# Designing a nanobody against an Ignatzschineria HEPN domain-containing protein

The target, a HEPN domain-containing protein from Ignatzschineria: MAVKSIDFLNFAEDLFKSASREIEYRNVVSRSYYSSLHLINSFVLNAPKKQQNLINYLCDTKEHLNEKVDSKTLRSFGLRLEQQRRNRVKADYYLHRHLSSYEAKNALKEAKICRALLEKEEDKNI

The starting nanobody, numbered sequentially rather than by an antibody scheme: DVQLVESGGGLVQPGGSLRLSCAASESNFRFYAMAWYRQGPGEQRELVAVILITGTLKYADSVKGRFTISRDNAKNMVYLLMSNLRPEDTAVYYCNRIKNGPWGQGTQVTVSS

In silico complex, binder last:
């Protein structure tokens, strides 16, 4: 019935290992982005539903209310998610542009960094 | 506020298994890392297992390879599967969020021949 944010990243990583076609690299980028989106939505208490609204919320420290994570760290998530979203838009919509295996590898790396950032924040509470 | 009810404890022989359950009230359960703690007779409460929001699992050295923490966010449940139980695992087991919160009554696990 259910999937978790990590399932998107694991799928993207498995796909990357076997990938040879640009459509596969494009899907690695897209799934990596959604892994980060769903991860962030899992801990931001007042997250808006729309993706751009979420990024704007994370980056605008004045609007942070009752969040578990300090505003500087939330902004860091926002900046990283914004970059990943731009890469996903290229992967999903700009069919005439070339998307390389290097770009797919970097998308995986950025999604892993987002998870590591949250894990570091969680570790502070242990 | 979250209420936590532990269950599934009991008397078991060394080498046995038990599965503990923790029912959480509905509200913001999915936003929190969850953990199992235990307190043996005359001992301080110690952290046993953690499941982070990321899904990463962490265990005390004394239980690695024997215990497994899991959660079901749809049912607001946390579980601790305990295998190959030893007398030193005898304790009251509590679940809680990683950040402080009120403690439940816990569930007693007794490992004795």
């Amino acid at each position: 019935m259910a999937v978790k944010s990590i399932d998107f990243l694991n799928f993207a990583e498995d796909l990357f290992k076997s990938a040879s076609r640009e459509i596969e690299y494009r899907n690695v980028v897209s799934r990596s982005y959604y892994s980060s989106l769903h991860l962030i939505n899992s801990f931001v208490l007042n997250a808006p539903k729309k993706q751009q609204n979420l990024i704007n919320y994370l980056c605008d420290t004045k609007e942070h209310l009752n969040e578990k994570v300090d505003s500087k760290t939330l902004r860091s998530f926002g900046l990283r998610l914004e970059q990943q979203r731009r890469n996903r838009v290229k992967a999903d919509y700009y069919l005439h542009r070339h998307l390389s295996s290097y770009e797919a590898k970097n998308a995986l790396k950025e999604a892993k960094i987002c998870r590591a950032l949250l894990e570091k924040e969680e570790d502070k509470n242990i | 506020d979250v209420q936590l009810v532990e269950s599934g404890g009991g008397l078991v022989q060394p080498g046995g298994s038990l599965r503990l359950s923790c029912a959480a009230s509905e509200s913001n359960f999915r936003f929190y890392a969850m953990a199992w703690y235990r307190q043996g007779p005359g001992e301080q409460r110690e952290l046993v297992a953690v499941i982070l929001i990321t899904g990463t699992l962490k265990y005390a050295d004394s239980v690695k390879g024997r215990f497994t923490i899991s959660r079901d966010n749809a049912k607001n449940m946390v579980y601790l599967l305990m295998s190959n139980l030893r007398p030193e695992d005898t304790a009251v087991y509590y679940c809680n969020r990683i950040k402080n919160g009120p403690w439940g009554q816990g569930t007693q696990v007794t490992v004795s021949s």

All structures and binding effects described here are computed predictions, not measurements.

## Variant 1

Problem: Is changing the binder's leucine 52 to isoleucine, threonine 54 to isoleucine and isoleucine 98 to leucine neutral for predicted binding?

Solution: No, it is predicted to be highly detrimental, and the starting design remains the incumbent. Originally, binder Leu52 rests against target Glu119 and Glu122, Thr54 forms backbone hydrogen bonds with target Arg115 and Glu122, and Ile98 meets target Asn125 and Ile126. The variant cannot be placed reliably on the target, so the cause is unclear.

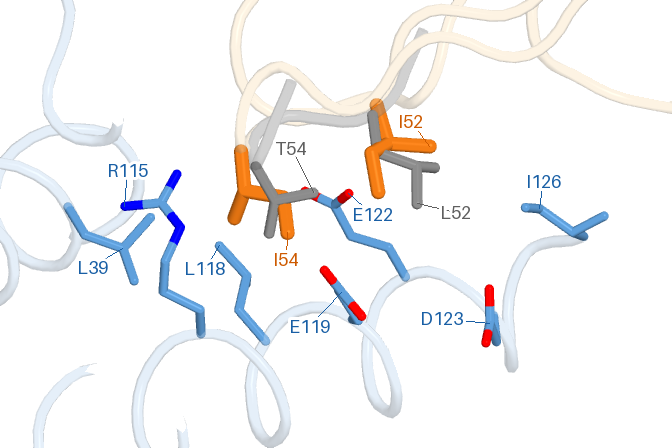
Threonine 54 to isoleucine and leucine 52 to isoleucine near target Arg115, Glu119 and Glu122, with old side chains gray, new ones orange and target residues blue. The close-ups each come from a single predicted structure, whose polar contacts are dashed; the discussion ignores those that don't recur across predictions.

## Variant 2

Problem: Does changing tyrosine 32 to tryptophan do anything to predicted binding?

Solution: Not really, and the incumbent stays. Either ring at this CDR1 position lies against target Lys68, and the larger one finds no additional partner.

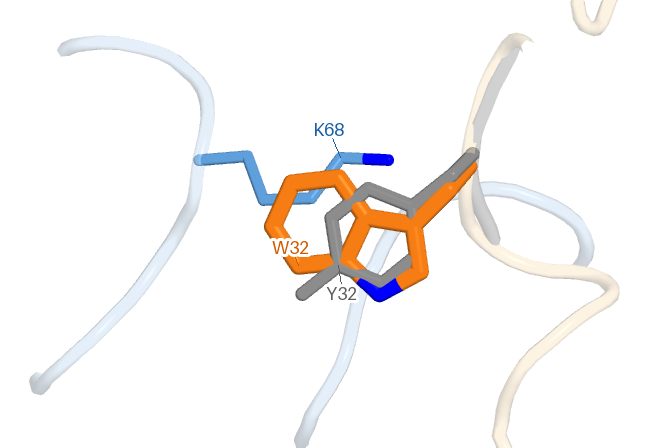
Tyrosine 32 to tryptophan beside target Lys68.

## Variant 3

Problem: Which label fits leucine 52 to tyrosine, threonine 54 to histidine and isoleucine 98 to serine together: beneficial, detrimental or neutral?

Solution: Neutral, by prediction, so none is kept. Binder Tyr52 adds a hydrogen bond to target Asp123, His54 hydrogen-bonds to target Arg115 and Glu122, and binder Ala33 and Ala35 reach target Ile126. However, Ser98 only grazes target Asn125, and binder Thr56 lets go of target Glu119. The gains and losses may cancel.

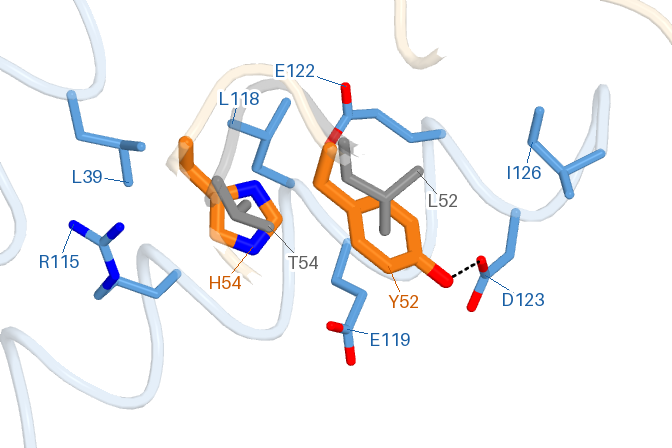
Threonine 54 to histidine and leucine 52 to tyrosine near target Arg115, Glu122 and Asp123.

## Variant 4

Problem: I need a binder at least as good as the incumbent. Does leucine 52 to proline clear that bar?

Solution: No, it is predicted to fall short and is dropped. Binder Leu52 contacts target Glu119 and Glu122, whereas the proline variant has no dependable modelled complex. Proline restricts the backbone and lacks an amide hydrogen, so it may distort CDR2.

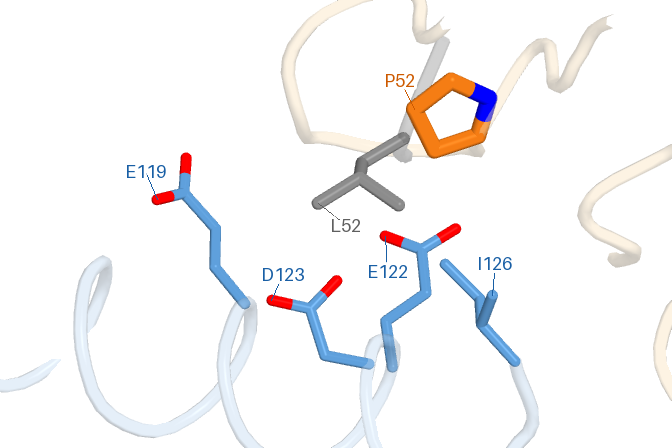
Leucine 52 to proline near target Glu119 and Glu122.

## Variant 5

Problem: Is the combination of alanine 33 to proline, leucine 52 to tyrosine and isoleucine 98 to aspartate predicted to be affinity-enhancing, affinity-reducing or neutral?

Solution: Affinity-enhancing in the model, and it becomes the incumbent. Where Ala33 only brushes target Glu122, Pro33 settles against both Glu122 and Ile126. Tyr52 retains leucine's contacts and hydrogen-bonds to target Asp123, something leucine's side chain cannot do. Asp98 gives up most of isoleucine's contact, while binder Ala35, Leu47 and Val50 gather around target Ile126.

This nonpolar cover may help outweigh the loss of binder Lys58's salt bridge to Asp123 and Thr54's backbone hydrogen bond to Glu122. No single replacement can take the credit.

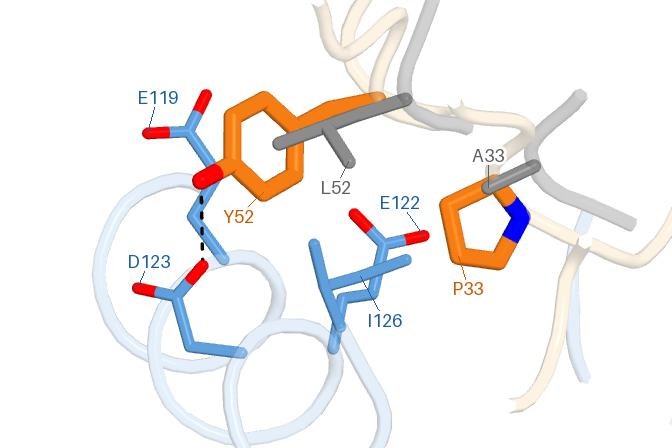
Leucine 52 to tyrosine and alanine 33 to proline near target Glu122, Asp123 and Ile126.

## Variant 6

Problem: Is isoleucine 53 to leucine a neutral change as far as predicted binding goes?

Solution: No, it is predicted to be beneficial and joins the incumbent. Both residues touch target Glu122 and form a backbone hydrogen bond with it, and leucine actually loses contact with target Leu118. The contacts do not explain the gain, though moving the side chain's branch away from the backbone might ease the loop's fit.

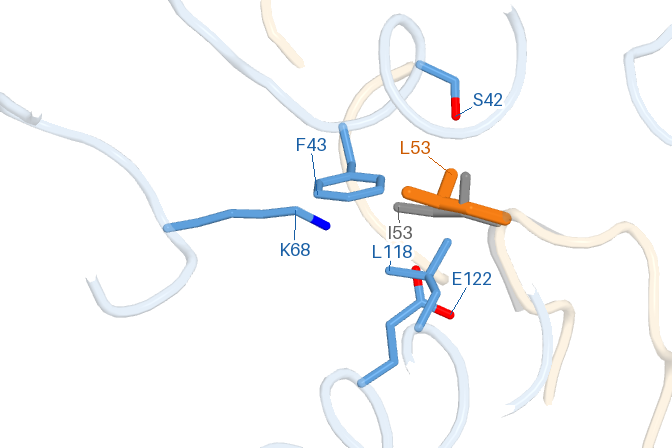
Isoleucine 53 to leucine near target Phe43, Leu118 and Glu122.

## Variant 7

Problem: Does changing threonine 54 to asparagine affect predicted binding at all?

Solution: Yes, it greatly weakens modelled binding, so threonine stays. Asn54 still hydrogen-bonds to target Arg115 and Glu119, and binder Lys58 gains a salt bridge to Glu119. What disappears is threonine's packing against target Leu118 and Glu119, which suggests that extra polar contacts cannot make up for a close fit on this helix.

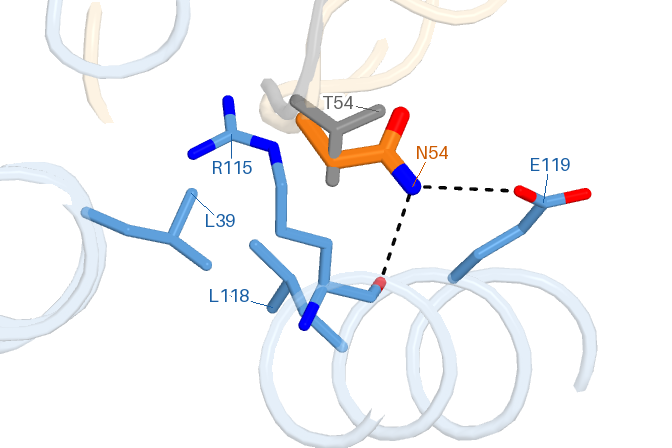
Threonine 54 to asparagine near target Arg115, Leu118 and Glu119.

## Variant 8

Problem: Taken together, are phenylalanine 31 to leucine, tyrosine 32 to arginine and tyrosine 52 to glycine beneficial, detrimental or neutral?

Solution: Strongly detrimental in the prediction, so the incumbent stands. Its Phe31 covers target Ser42 through Leu45, Tyr32 meets target Lys68, and Tyr52 bonds to target Asp123. No trustworthy bound arrangement emerges for the variant. Removing these rings plausibly costs packing, but their separate effects are unknown.

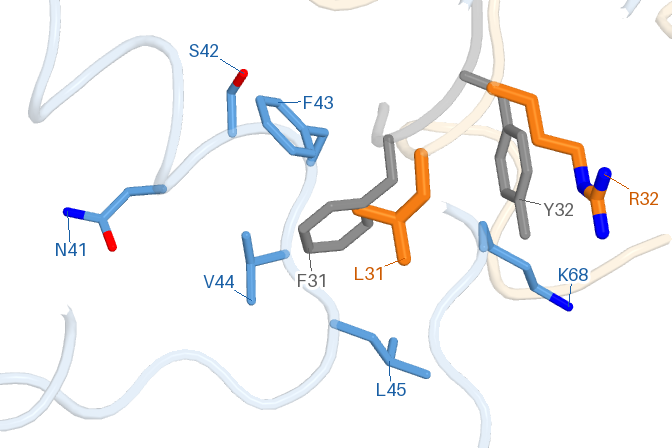
Phenylalanine 31 to leucine and tyrosine 32 to arginine near target Phe43, Leu45 and Lys68.

## Variant 9

Problem: Does a variant with alanine 35 to serine, threonine 54 to tyrosine and arginine 97 to lysine at least match the incumbent?

Solution: No, it is predicted to fall far short and is set aside. In the incumbent, Ala35 touches target Ile126, Thr54 fits against the helix bearing target Leu118, and Arg97 makes little contact. The variant's placement is uncertain, so crowding by tyrosine or a polar serine beside Ile126 are only possible explanations.

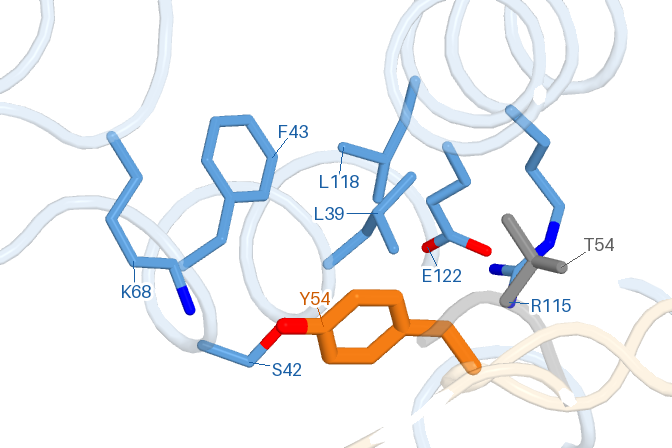
Threonine 54 to tyrosine with target Leu39, Arg115, Leu118 and Glu122.

## Variant 10

Problem: How does a variant with phenylalanine 31 to valine, threonine 54 to alanine and glycine 55 to tyrosine classify: enhancing, reducing or neutral for predicted affinity?

Solution: It sharply reduces predicted affinity and is not kept. Val31 holds target Phe43 and Leu45 but loses Ser42, Val44 and the backbone hydrogen bond to Lys68. Ala54 loses target Leu118 and Glu119. Tyr55 reaches target Lys4 and binder Arg30 bonds to target Ser42, apparently too little to compensate for the smaller side chains.

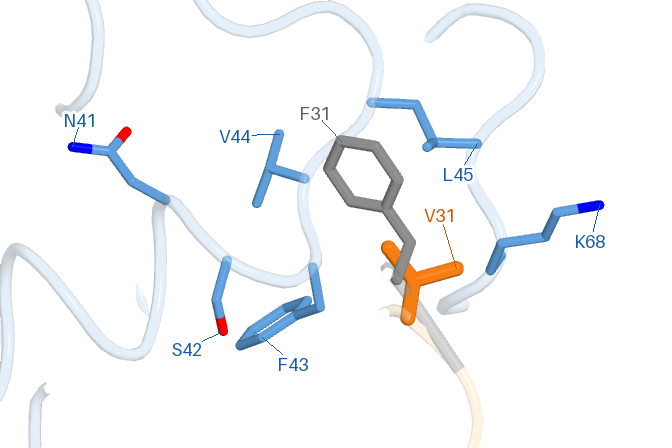
Phenylalanine 31 to valine near target Ser42, Phe43, Val44 and Leu45.

## Variant 11

Problem: Is aspartate 98 to leucine neutral for predicted binding?

Solution: No, it is computed to be highly detrimental, and Asp98 stays. Either side chain at this CDR3 position only skims target Asn125, so the contacts leave the loss unexplained.

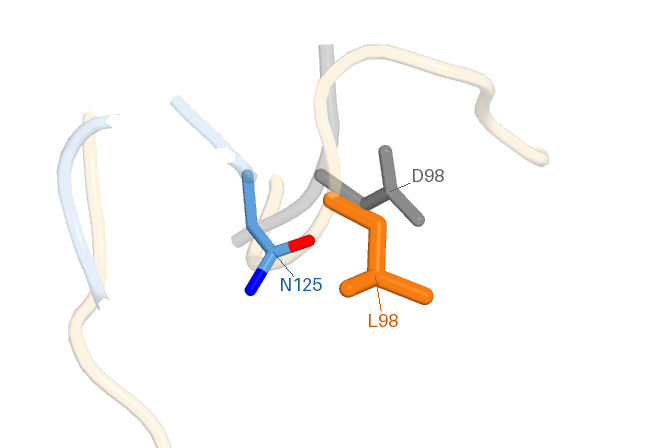
Aspartate 98 to leucine beside target Asn125.

## Variant 12

Problem: On the present incumbent, does tyrosine 32 to tryptophan do anything to binding?

Solution: Not really: it is predicted to be neutral, and tyrosine stays. Trp32 again leans on target Lys68, just as Tyr32 does. Binder Asp98 makes closer contact with target Asn125, without evident benefit.

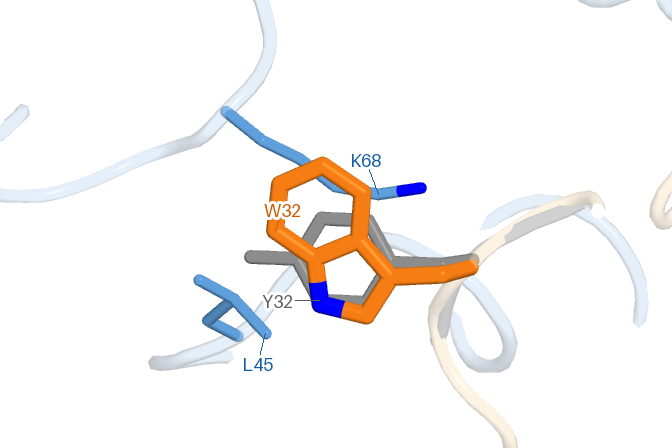
Tyrosine 32 to tryptophan near target Leu45 and Lys68.

## Variant 13

Problem: Which label suits leucine 53 to alanine: beneficial, detrimental or neutral?

Solution: Detrimental, by a wide predicted margin, so leucine is retained. Ala53 preserves the backbone hydrogen bond to target Glu122 but no longer packs against it. Neighbouring binder Thr54 also loses its packing on target Arg115 and Leu118, while picking up Leu39. Bulk at position 53 may therefore help seat the loop.

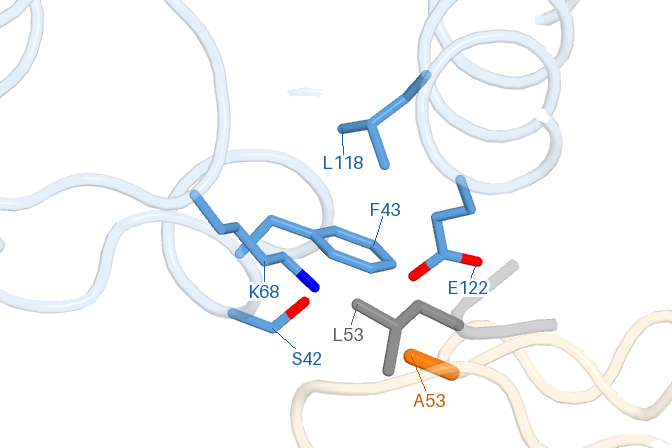
Leucine 53 to alanine near target Phe43, Leu118 and Glu122.

## Variant 14

Problem: With asparagine 28 to histidine, glycine 55 to asparagine and threonine 56 to isoleucine, is the binder at least as good as the incumbent?

Solution: No, it is predicted to be far worse and is discarded. His28 gains contact with target Leu45, and Asn55 with target Lys4. But Ile56 lacks the hydroxyl that suits threonine to target Glu119, that hydrogen bond vanishes, and binder Tyr52 also loses Glu119. Losing this anchor, or glycine's flexibility, could be responsible.

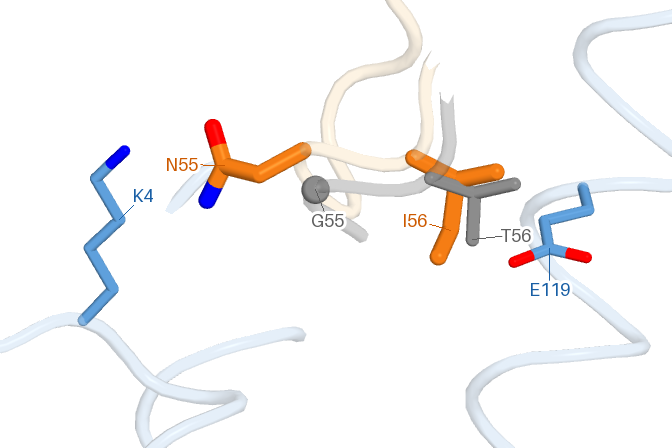
Threonine 56 to isoleucine and glycine 55 to asparagine near target Lys4 and Glu119.

## Variant 15

Problem: Is tyrosine 32 to leucine expected to be affinity-enhancing, affinity-reducing or neutral?

Solution: Neutral in the model, leaving the incumbent unchanged. Leu32 still rests on target Lys68, although binder Phe31 loses its backbone hydrogen bond to that residue. In this arrangement, position 32 seems not to need an aromatic ring.

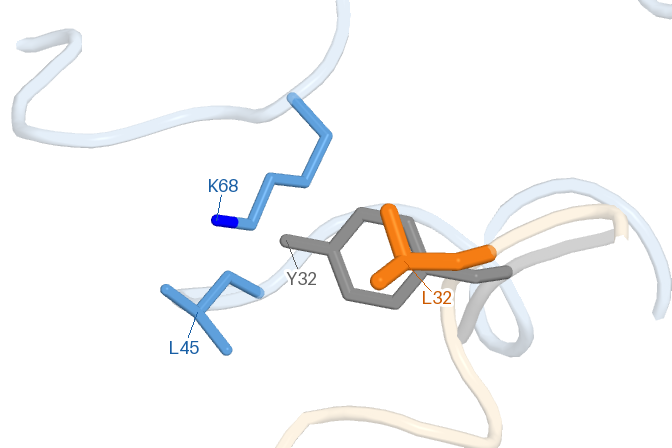
Tyrosine 32 to leucine near target Leu45 and Lys68.

## Variant 16

Problem: Is combining phenylalanine 29 to serine, tyrosine 32 to tryptophan and arginine 97 to tyrosine neutral for predicted binding?

Solution: No, it is predicted to be beneficial and becomes the incumbent. Whereas Tyr32 meets only target Lys68, Trp32 nestles among target Phe43, Lys68, Val69, Leu118 and Glu122, with a backbone hydrogen bond to Lys68. Binder Phe31 releases target Ser42, Phe43 and Leu45, binder Arg30 bonds to Lys68, and binder Leu53 regains Leu118.

Ser29 and Tyr97, like their predecessors, have little contact with the target. Since tryptophan alone is neutral, one or both may let CDR1 rearrange and bury the large ring.

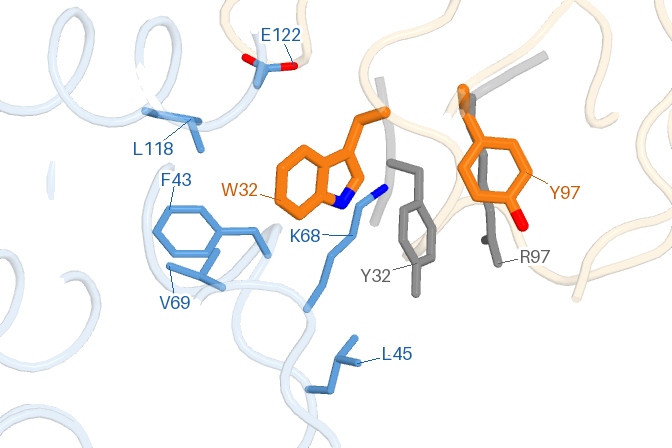
Tyrosine 32 to tryptophan and arginine 97 to tyrosine near target Phe43, Lys68, Val69 and Leu118.

## What does this target want from a binder?

Variant 16 is the best design overall, predicted to be far better than the start. It carries Ser29, Trp32, Pro33, Tyr52, Leu53, Tyr97 and Asp98.

Its sequence: DVQLVESGGGLVQPGGSLRLSCAASESNSRFWPMAWYRQGPGEQRELVAVIYLTGTLKYADSVKGRFTISRDNAKNMVYLLMSNLRPEDTAVYYCNYDKNGPWGQGTQVTVSS

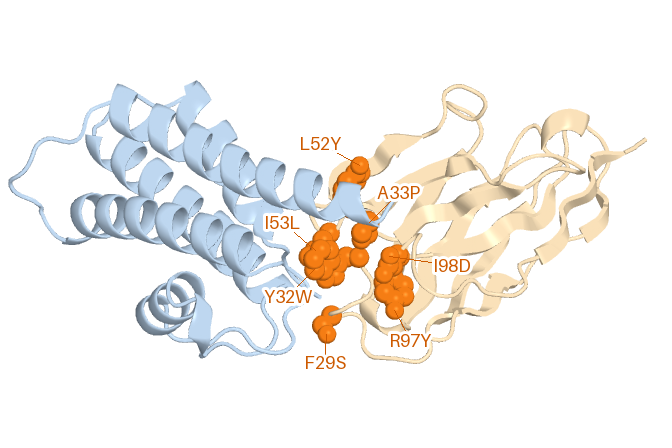
The final complex, with the target pale blue, the binder pale orange and side chains that differ from the start as orange spheres.

The predictions favor a CDR2 that combines close packing with hydrogen bonds along the target helix from Arg115 to Asp123. Binder Tyr52 offers a ring and a hydroxyl to target Asp123, Leu53 supplies nonpolar bulk near target Phe43 and Leu118, and compact Thr54 and Thr56 both bond to target Glu119.

They also favor covering the target's nonpolar patches. Binder Pro33, Leu47 and Val50 surround target Ile126, with binder Lys99 hydrogen-bonding to the target backbone there. Binder Trp32 fills the site between target Phe43, Val69 and Leu118, though only in the variant that also carries Ser29 and Tyr97.

The predictions disfavor binder proline at 52, alanine at 53, asparagine at 54 and leucine in place of Asp98. Combinations that shrink binder Phe31 or replace Gly55 or Thr56 also fare badly, although the blame there cannot be assigned to one replacement.